# Reading a Nanobody Interface on a Helix-Turn-Helix Protein

A single cysteine sits among arginines on the face of the target studied here, a helix-turn-helix domain-containing protein from Sphingomonas. Domains of this family commonly bind DNA. The binder is a nanobody, and the task is to work out which of its side chains suit this patch of thiol, positive charge and small greasy residues.

Nothing here was tested at the bench: the structures come from computation, and so does every effect on binding.

Target sequence: MDSNLTMLAALELAVRRIGGQSATARCRGVSQPTVHNWLRKAKKCPPEHVLGMEAASEVSRHDLRPDLYPREDATPTPAAPPLIEQARS

Starting binder sequence: DVQLVESGGGLVQPGGSLRLSCAASGDLSGVLAMGWYRQAPGKQRELVATINDEGETFYADSVKGRFTISRDNAKNTVYLQMNSLRPEDTAVYYCNALKLIGPRLVRNYWGQGTLVTVSS

Numbering runs straight along each chain, so binder positions don't follow an antibody scheme. In the starting model, the binder's Leu32 (CDR1) rests on the target's Cys27. From CDR2, Asp53 forms a salt bridge with the target's Arg26, while Thr50 and Asn52 hydrogen-bond to the backbone of the target's Arg16 and Gly19. From CDR3, Leu98 and Val106 cover the target's Ala56, and Arg104 lies against its Arg28. Each mutant below is compared with the running best, which at first is this starting design.

## 1. R107L

Arg107 is in the binder's CDR3, and it makes no lasting contact with the target. The substitution trades a long, positively charged side chain for a greasy one. I was wondering whether you might tell me if R107L makes this binder a weaker binder of the target.

Result: Not weaker, just about equivalent, by prediction. The running best stays as it was. Leu107 finds no lasting contact either, which probably explains why losing the charge matters so little.

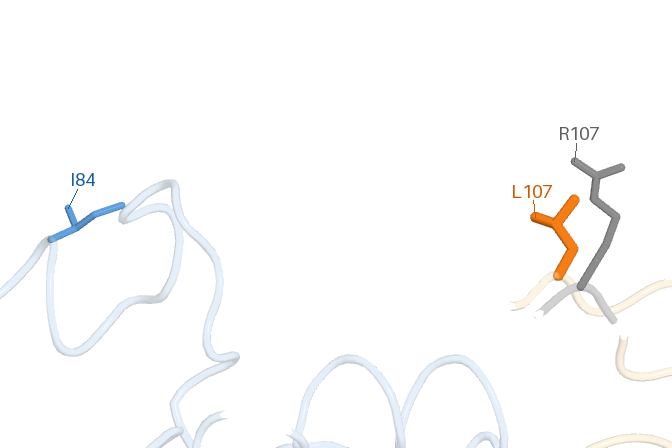
R107L in close-up, with the old arginine in gray, the new leucine in orange and the target's Ile84 in blue. In every panel, a dashed line is a polar contact in that particular model; only those that persist from model to model count as bonds in the text.

## 2. L98R

Leu98, also in CDR3, packs against the target's Ile18 and Ala56. Here it becomes arginine, which is longer and positively charged. Describe the change in predicted affinity resulting from L98R.

Result: Predicted affinity falls, and the starting design remains the running best. The model can't place Arg98 with confidence, so no new contact can be described. A likely reason is that a charged side chain is a poor replacement for a greasy one beside isoleucine and alanine.

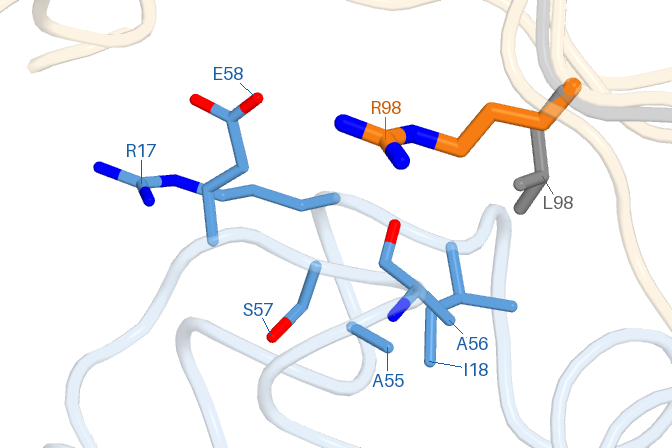
L98R laid onto the earlier design's pose, near the target's Arg17, Ile18, Ala55, Ala56, Ser57 and Glu58.

## 3. L105M/V106T

Two neighbors in CDR3 change together. Leu105 has no steady contact with the target, while Val106 packs on the target's Ala56. Methionine replaces the first and threonine the second. Does the L105M/V106T mutant weaken or strengthen the association of the binder with the target?

Result: It strengthens it, according to the model, and both substitutions are carried forward in a new running best. Met105 still touches nothing steadily, while Thr106 now packs on the target's Cys27. Threonine is about valine's size but more polar, which may suit this spot. Because the two changes arrived together, though, the gain can't be assigned to either one.

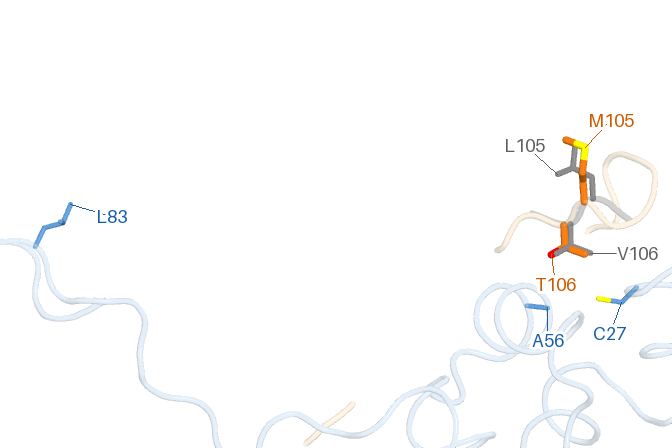
L105M/V106T near the target's Cys27, Ala56 and Leu83.

## 4. L98I

Back to Leu98, still packed on the target's Ile18 and Ala56. Isoleucine is equally greasy, but it branches closer to the backbone. Predict the consequence of L98I for target engagement.

Result: Probably no real change in engagement, so the running best keeps its leucine. Ile98 only grazes the target's Arg17, Ile18 and Ala56, while the binder's Thr106 picks up packing on Ala56. That added contact may offset the looser fit at position 98.

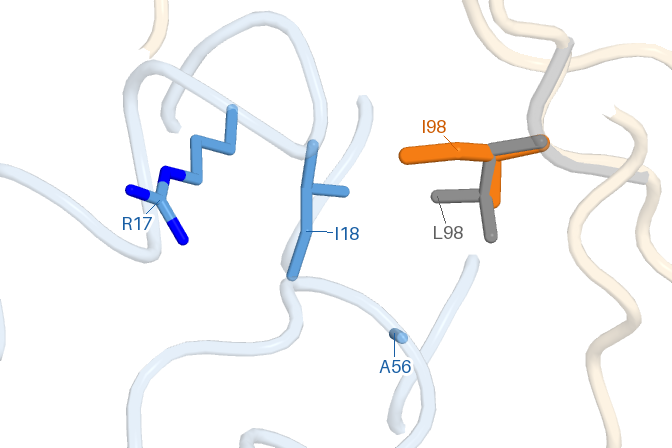
L98I with the old binder laid onto the new pose, near the target's Arg17, Ile18 and Ala56.

## 5. T106I

In the running best, Thr106 of CDR3 packs on the target's Cys27. This substitution replaces it with isoleucine, which is larger and has no hydroxyl. I was wondering whether you might tell me if T106I makes a weaker binder of the target.

Result: Yes, a much weaker binder, as predicted, and Thr106 stays. Ile106 gets no trustworthy placement, so its contacts are unknown. The extra bulk, the lost polarity or both may be to blame.

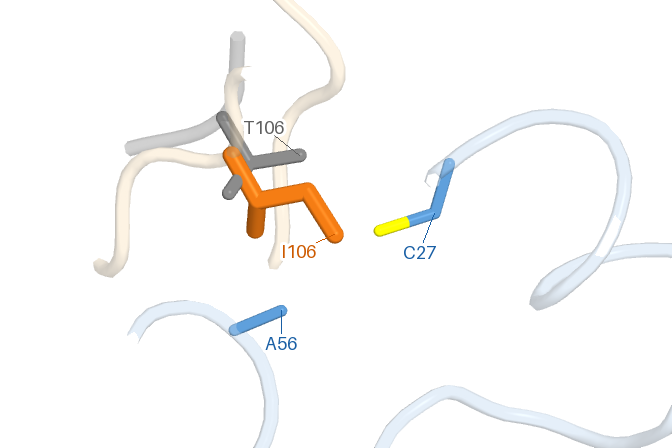
T106I laid onto the earlier design's pose, near the target's Cys27 and Ala56.

## 6. F58Y

Phe58 lies in CDR2 and, in the current model, makes only light contact with the target's Arg16. Tyrosine keeps the aromatic ring and adds a hydroxyl. Describe the change in predicted affinity resulting from F58Y.

Result: Predicted affinity holds about steady, and phenylalanine is retained. Tyr58 packs on the target's Gly19 and Gly20 instead. The ring is preserved, so a similar outcome is plausible even though the contacts have shifted.

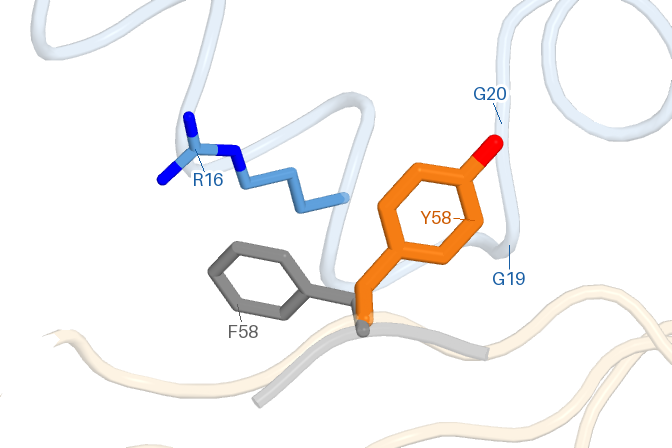
F58Y near the target's Arg16, Gly19 and Gly20.

## 7. L98S

Leu98 of CDR3 is changed once more, this time to serine, which is small and polar. The leucine it replaces packs on the target's Ile18 and Ala56. Does the L98S mutant weaken or strengthen the association of the binder with the target?

Result: It weakens it greatly in the model's estimate, so Leu98 remains in the running best. Ser98 has no reliable modelled position. Serine offers far less greasy surface than leucine, which is the likeliest reason for the loss.

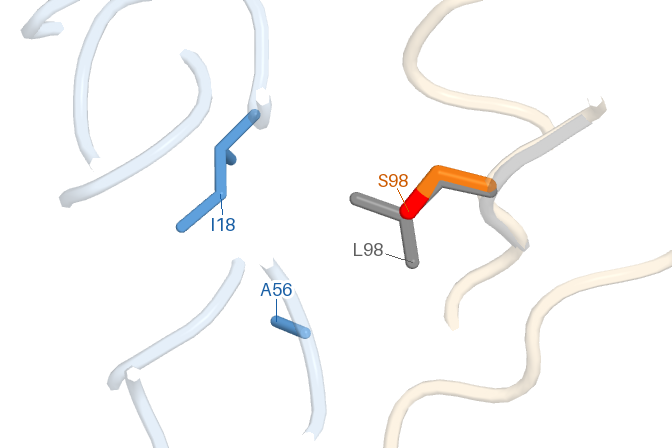
L98S laid onto the earlier design's pose, near the target's Ile18 and Ala56.

## 8. T50N

Thr50 sits in CDR2, where it now has only slight contact with the target's Arg16, Arg17 and Gly19. Asparagine is also polar and uncharged, but its side chain is longer and ends in an amide. Predict the consequence of T50N for target engagement.

Result: Probably much stronger engagement, and T50N joins the running best. The side chain of Asn50 hydrogen-bonds to the backbone of both Arg16 and Arg17 on the target. Elsewhere, the binder's Thr106 gains packing on the target's Ala56. The longer polar side chain probably reaches the target's backbone better than threonine does.

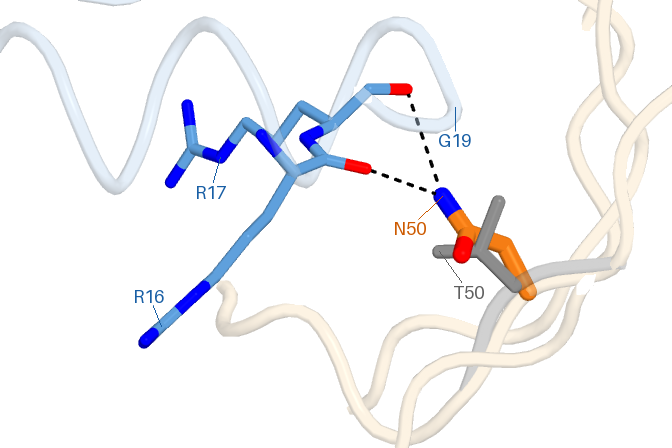
T50N with the old binder laid onto the new pose, near the target's Arg16, Arg17 and Gly19.

## 9. L32G/R104K

This mutant changes two loops at once. In CDR1, Leu32 packs on the target's Cys27. In CDR3, Arg104 hydrogen-bonds to the target's Arg28 through its own backbone, and its side chain packs on that same arginine despite the matching charge. Glycine removes the first side chain, while lysine keeps the positive charge of the second. I was wondering whether you might tell me if the pair makes this a weaker binder.

Result: Yes, far weaker by prediction, and neither substitution is kept. Neither new residue has a dependable placement. Losing leucine's greasy side chain could be costly, but the pair doesn't show how much of the damage belongs to each change.

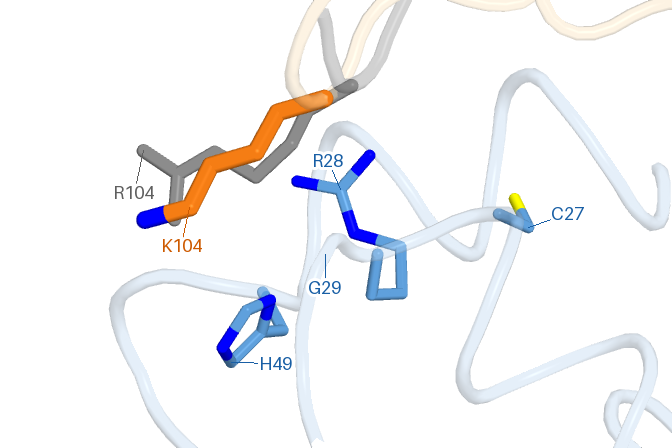
R104K, from the L32G/R104K mutant, near the target's Cys27, Arg28, Gly29 and His49.

## 10. F58M

Phe58 of CDR2 packs on the target's Arg16 in the present running best. Methionine is greasy too, but flexible and without a ring. Describe the change in predicted affinity resulting from F58M.

Result: Predicted affinity falls, and phenylalanine stays. Met58 still packs on the target's Arg16, so the listed contacts don't explain the drop.

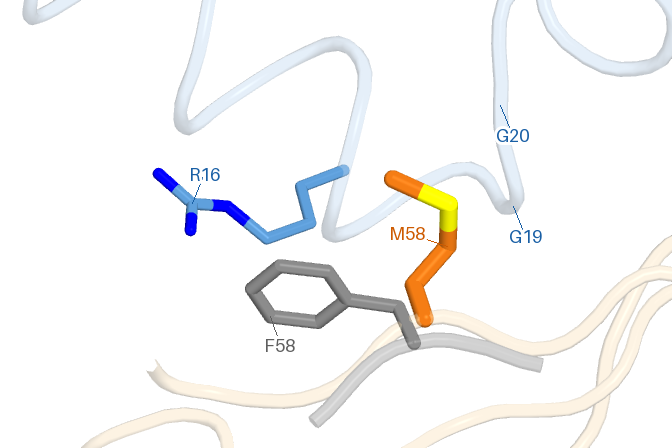
F58M near the target's Arg16, Gly19 and Gly20.

## 11. E54Q

Glu54, in CDR2, just brushes the target's Ser22. Glutamine has nearly the same shape but no negative charge. Does the E54Q mutant weaken or strengthen the association of the binder with the target?

Result: It does neither to any clear degree, the model suggests, and Glu54 is kept. Gln54 hydrogen-bonds to the target's Ser22, and so does the binder's Glu56. Those gains may be balanced by the loss of a negative charge near the target's arginines.

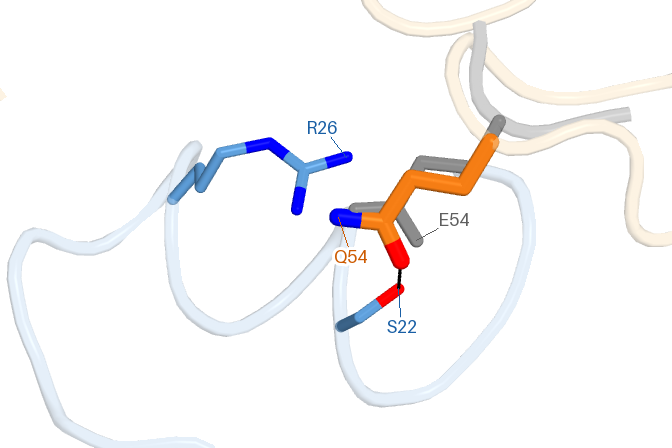
E54Q near the target's Ser22 and Arg26.

## 12. R104G

Here Arg104 of CDR3 changes alone. Its backbone hydrogen-bonds to the target's Arg28, and its side chain packs there with like charges close together. Glycine takes away the whole side chain. Predict the consequence of R104G for target engagement.

Result: Probably weaker engagement, so the arginine remains. Gly104 keeps the backbone hydrogen bond but not the packing. The missing side-chain bulk is the probable cause.

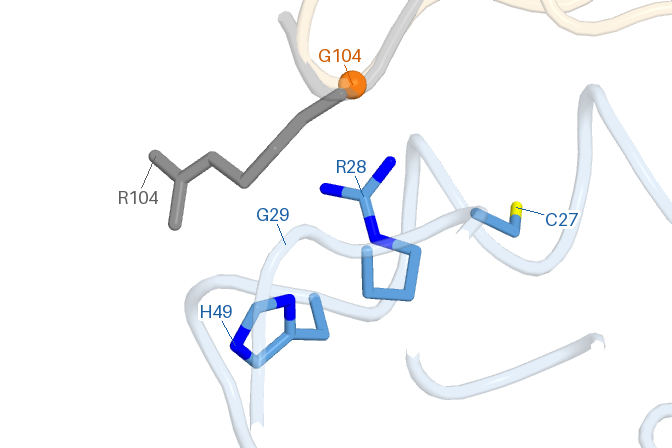
R104G near the target's Cys27, Arg28, Gly29 and His49.

## 13. A33V

Ala33, in CDR1, comes only lightly against the target's Ile18 and Gly19. Valine is a modest step up in size and just as greasy. I was wondering whether you might tell me if A33V makes this binder a weaker binder of the target.

Result: Not weaker; stronger, in fact, by prediction, and A33V enters the running best. Val33 packs properly on the target's Ile18 and Gly19. The binder's Asn50 gives up its hydrogen bond to the backbone of Arg17, yet the overall prediction still improves. The added greasy surface beside Ile18 probably helps.

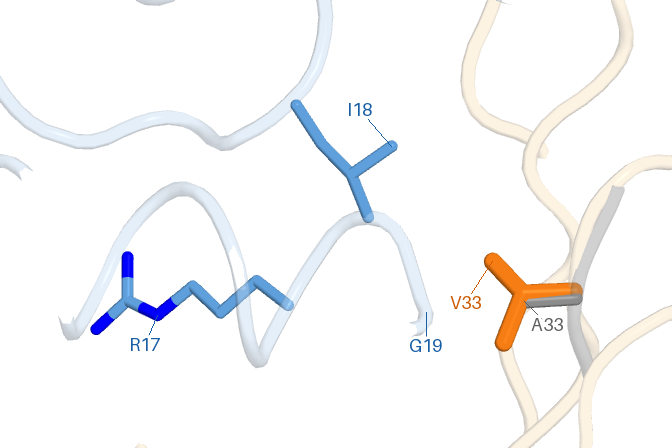
A33V near the target's Arg17, Ile18 and Gly19.

## 14. F58Q

Phe58 of CDR2 still packs on the target's Arg16. Glutamine is polar, with neither ring nor charge. Describe the change in predicted affinity resulting from F58Q.

Result: Predicted affinity holds roughly steady, and the running best is unchanged. Gln58 packs on the target's Arg16 and Gly19, while the binder's Asn50 recovers its hydrogen bond to the backbone of Arg17. These contacts may make up for the lost ring.

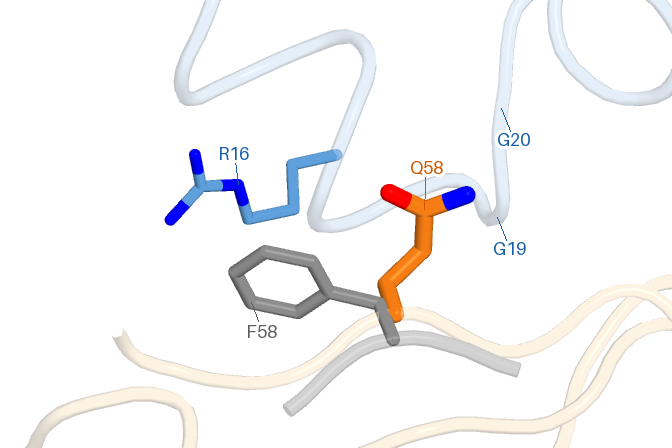
F58Q near the target's Arg16, Gly19 and Gly20.

## 15. R104M

Arg104 of CDR3 retains its backbone hydrogen bond to the target's Arg28 and its packing there, with the two positive charges still close. Methionine is also long, but uncharged. Does the R104M mutant weaken or strengthen the association of the binder with the target?

Result: Neither, to any clear extent, in the computed ranking, and Arg104 stays. Met104 keeps both the backbone hydrogen bond and the packing on Arg28. This suggests that side-chain bulk matters more here than positive charge.

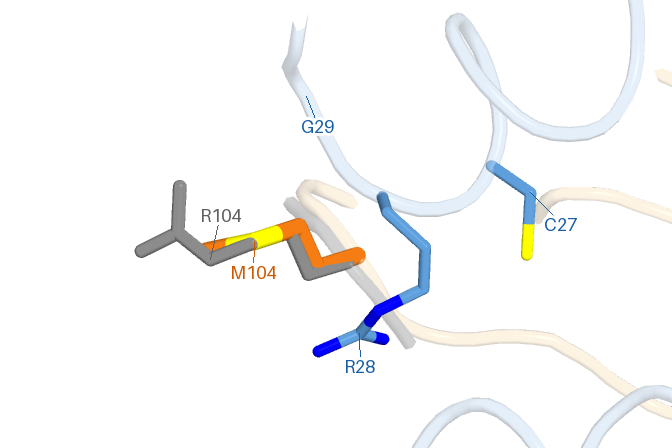
R104M near the target's Cys27, Arg28 and Gly29.

## 16. V33Y

Val33 of CDR1 packs on the target's Ile18 and Gly19. Tyrosine is much larger, with an aromatic ring and a hydroxyl. Predict the consequence of V33Y for target engagement.

Result: Probably much weaker engagement, so valine stays. Tyr33 can't be positioned with confidence. Its size is the likeliest problem, since the smaller valine is predicted to do well here.

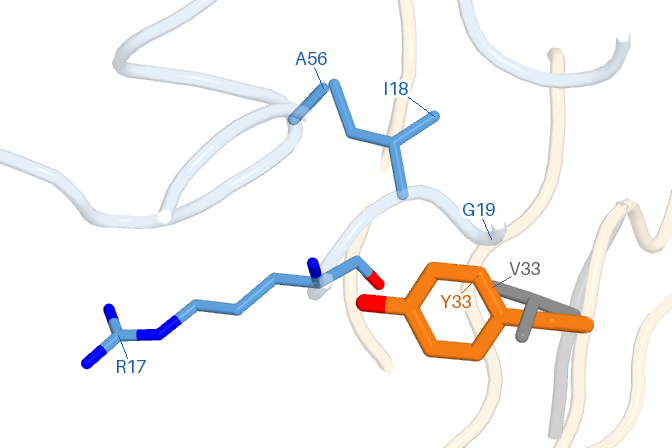
V33Y laid onto the earlier design's pose, near the target's Arg17, Ile18, Gly19 and Ala56.

## The design that remains

The overall best is the A33V mutant, which carries A33V, T50N, L105M and V106T relative to the start. It is predicted to bind far better than the starting design, and its interface is modelled with confidence.

Final binder sequence: DVQLVESGGGLVQPGGSLRLSCAASGDLSGVLVMGWYRQAPGKQRELVANINDEGETFYADSVKGRFTISRDNAKNTVYLQMNSLRPEDTAVYYCNALKLIGPRMTRNYWGQGTLVTVSS

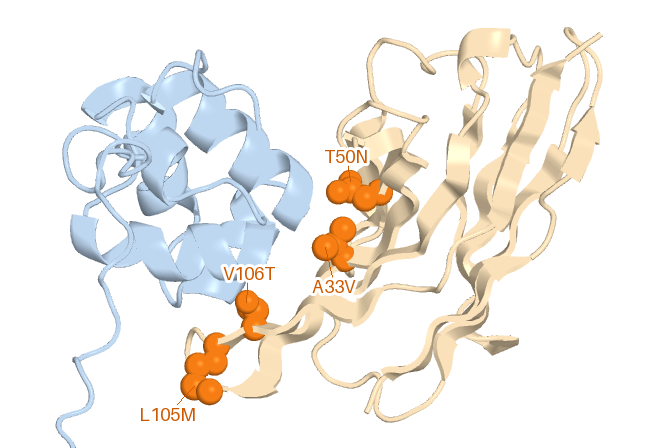
The whole final complex, with the target in pale blue, the binder in pale orange and the side chains that differ from the start as orange spheres.

## What this target wants from a binder

The predictions favor a greasy center with polar contacts around it. At position 98, leucine or isoleucine suits the target's Ile18 and Ala56, whereas arginine and serine are both disfavored. Position 33 favors a compact greasy side chain: valine beats alanine, but tyrosine appears to be too much. Leu32 covers the target's Cys27 in the final model, although its only test was tied to a change at position 104.

Position 50 calls for a polar side chain that can reach the target's backbone, and asparagine is strongly preferred to threonine. Nearby, Asn52 hydrogen-bonds to the backbone of Gly19, while Asp53 and Glu54 form salt bridges with Arg26. Negative charge makes sense beside that arginine, yet E54Q costs little in the model, and positions 52 and 53 were never varied.

Position 104 wants side-chain bulk against the target's Arg28. Arginine and methionine rank alike, glycine is worse, and lysine was seen only alongside L32G. At position 106, threonine is strongly favored over isoleucine; its advantage over valine is less certain because L105M came with it. Position 58 accepts phenylalanine, tyrosine or glutamine but not methionine, a pattern that no simple rule explains. Position 107 seems free to vary, at least between arginine and leucine.

For a next design, the predictions favor keeping Leu98, Val33, Asn50 and Thr106, preserving bulk at 104, and avoiding polar or charged replacements at 98 and oversized ones at 33.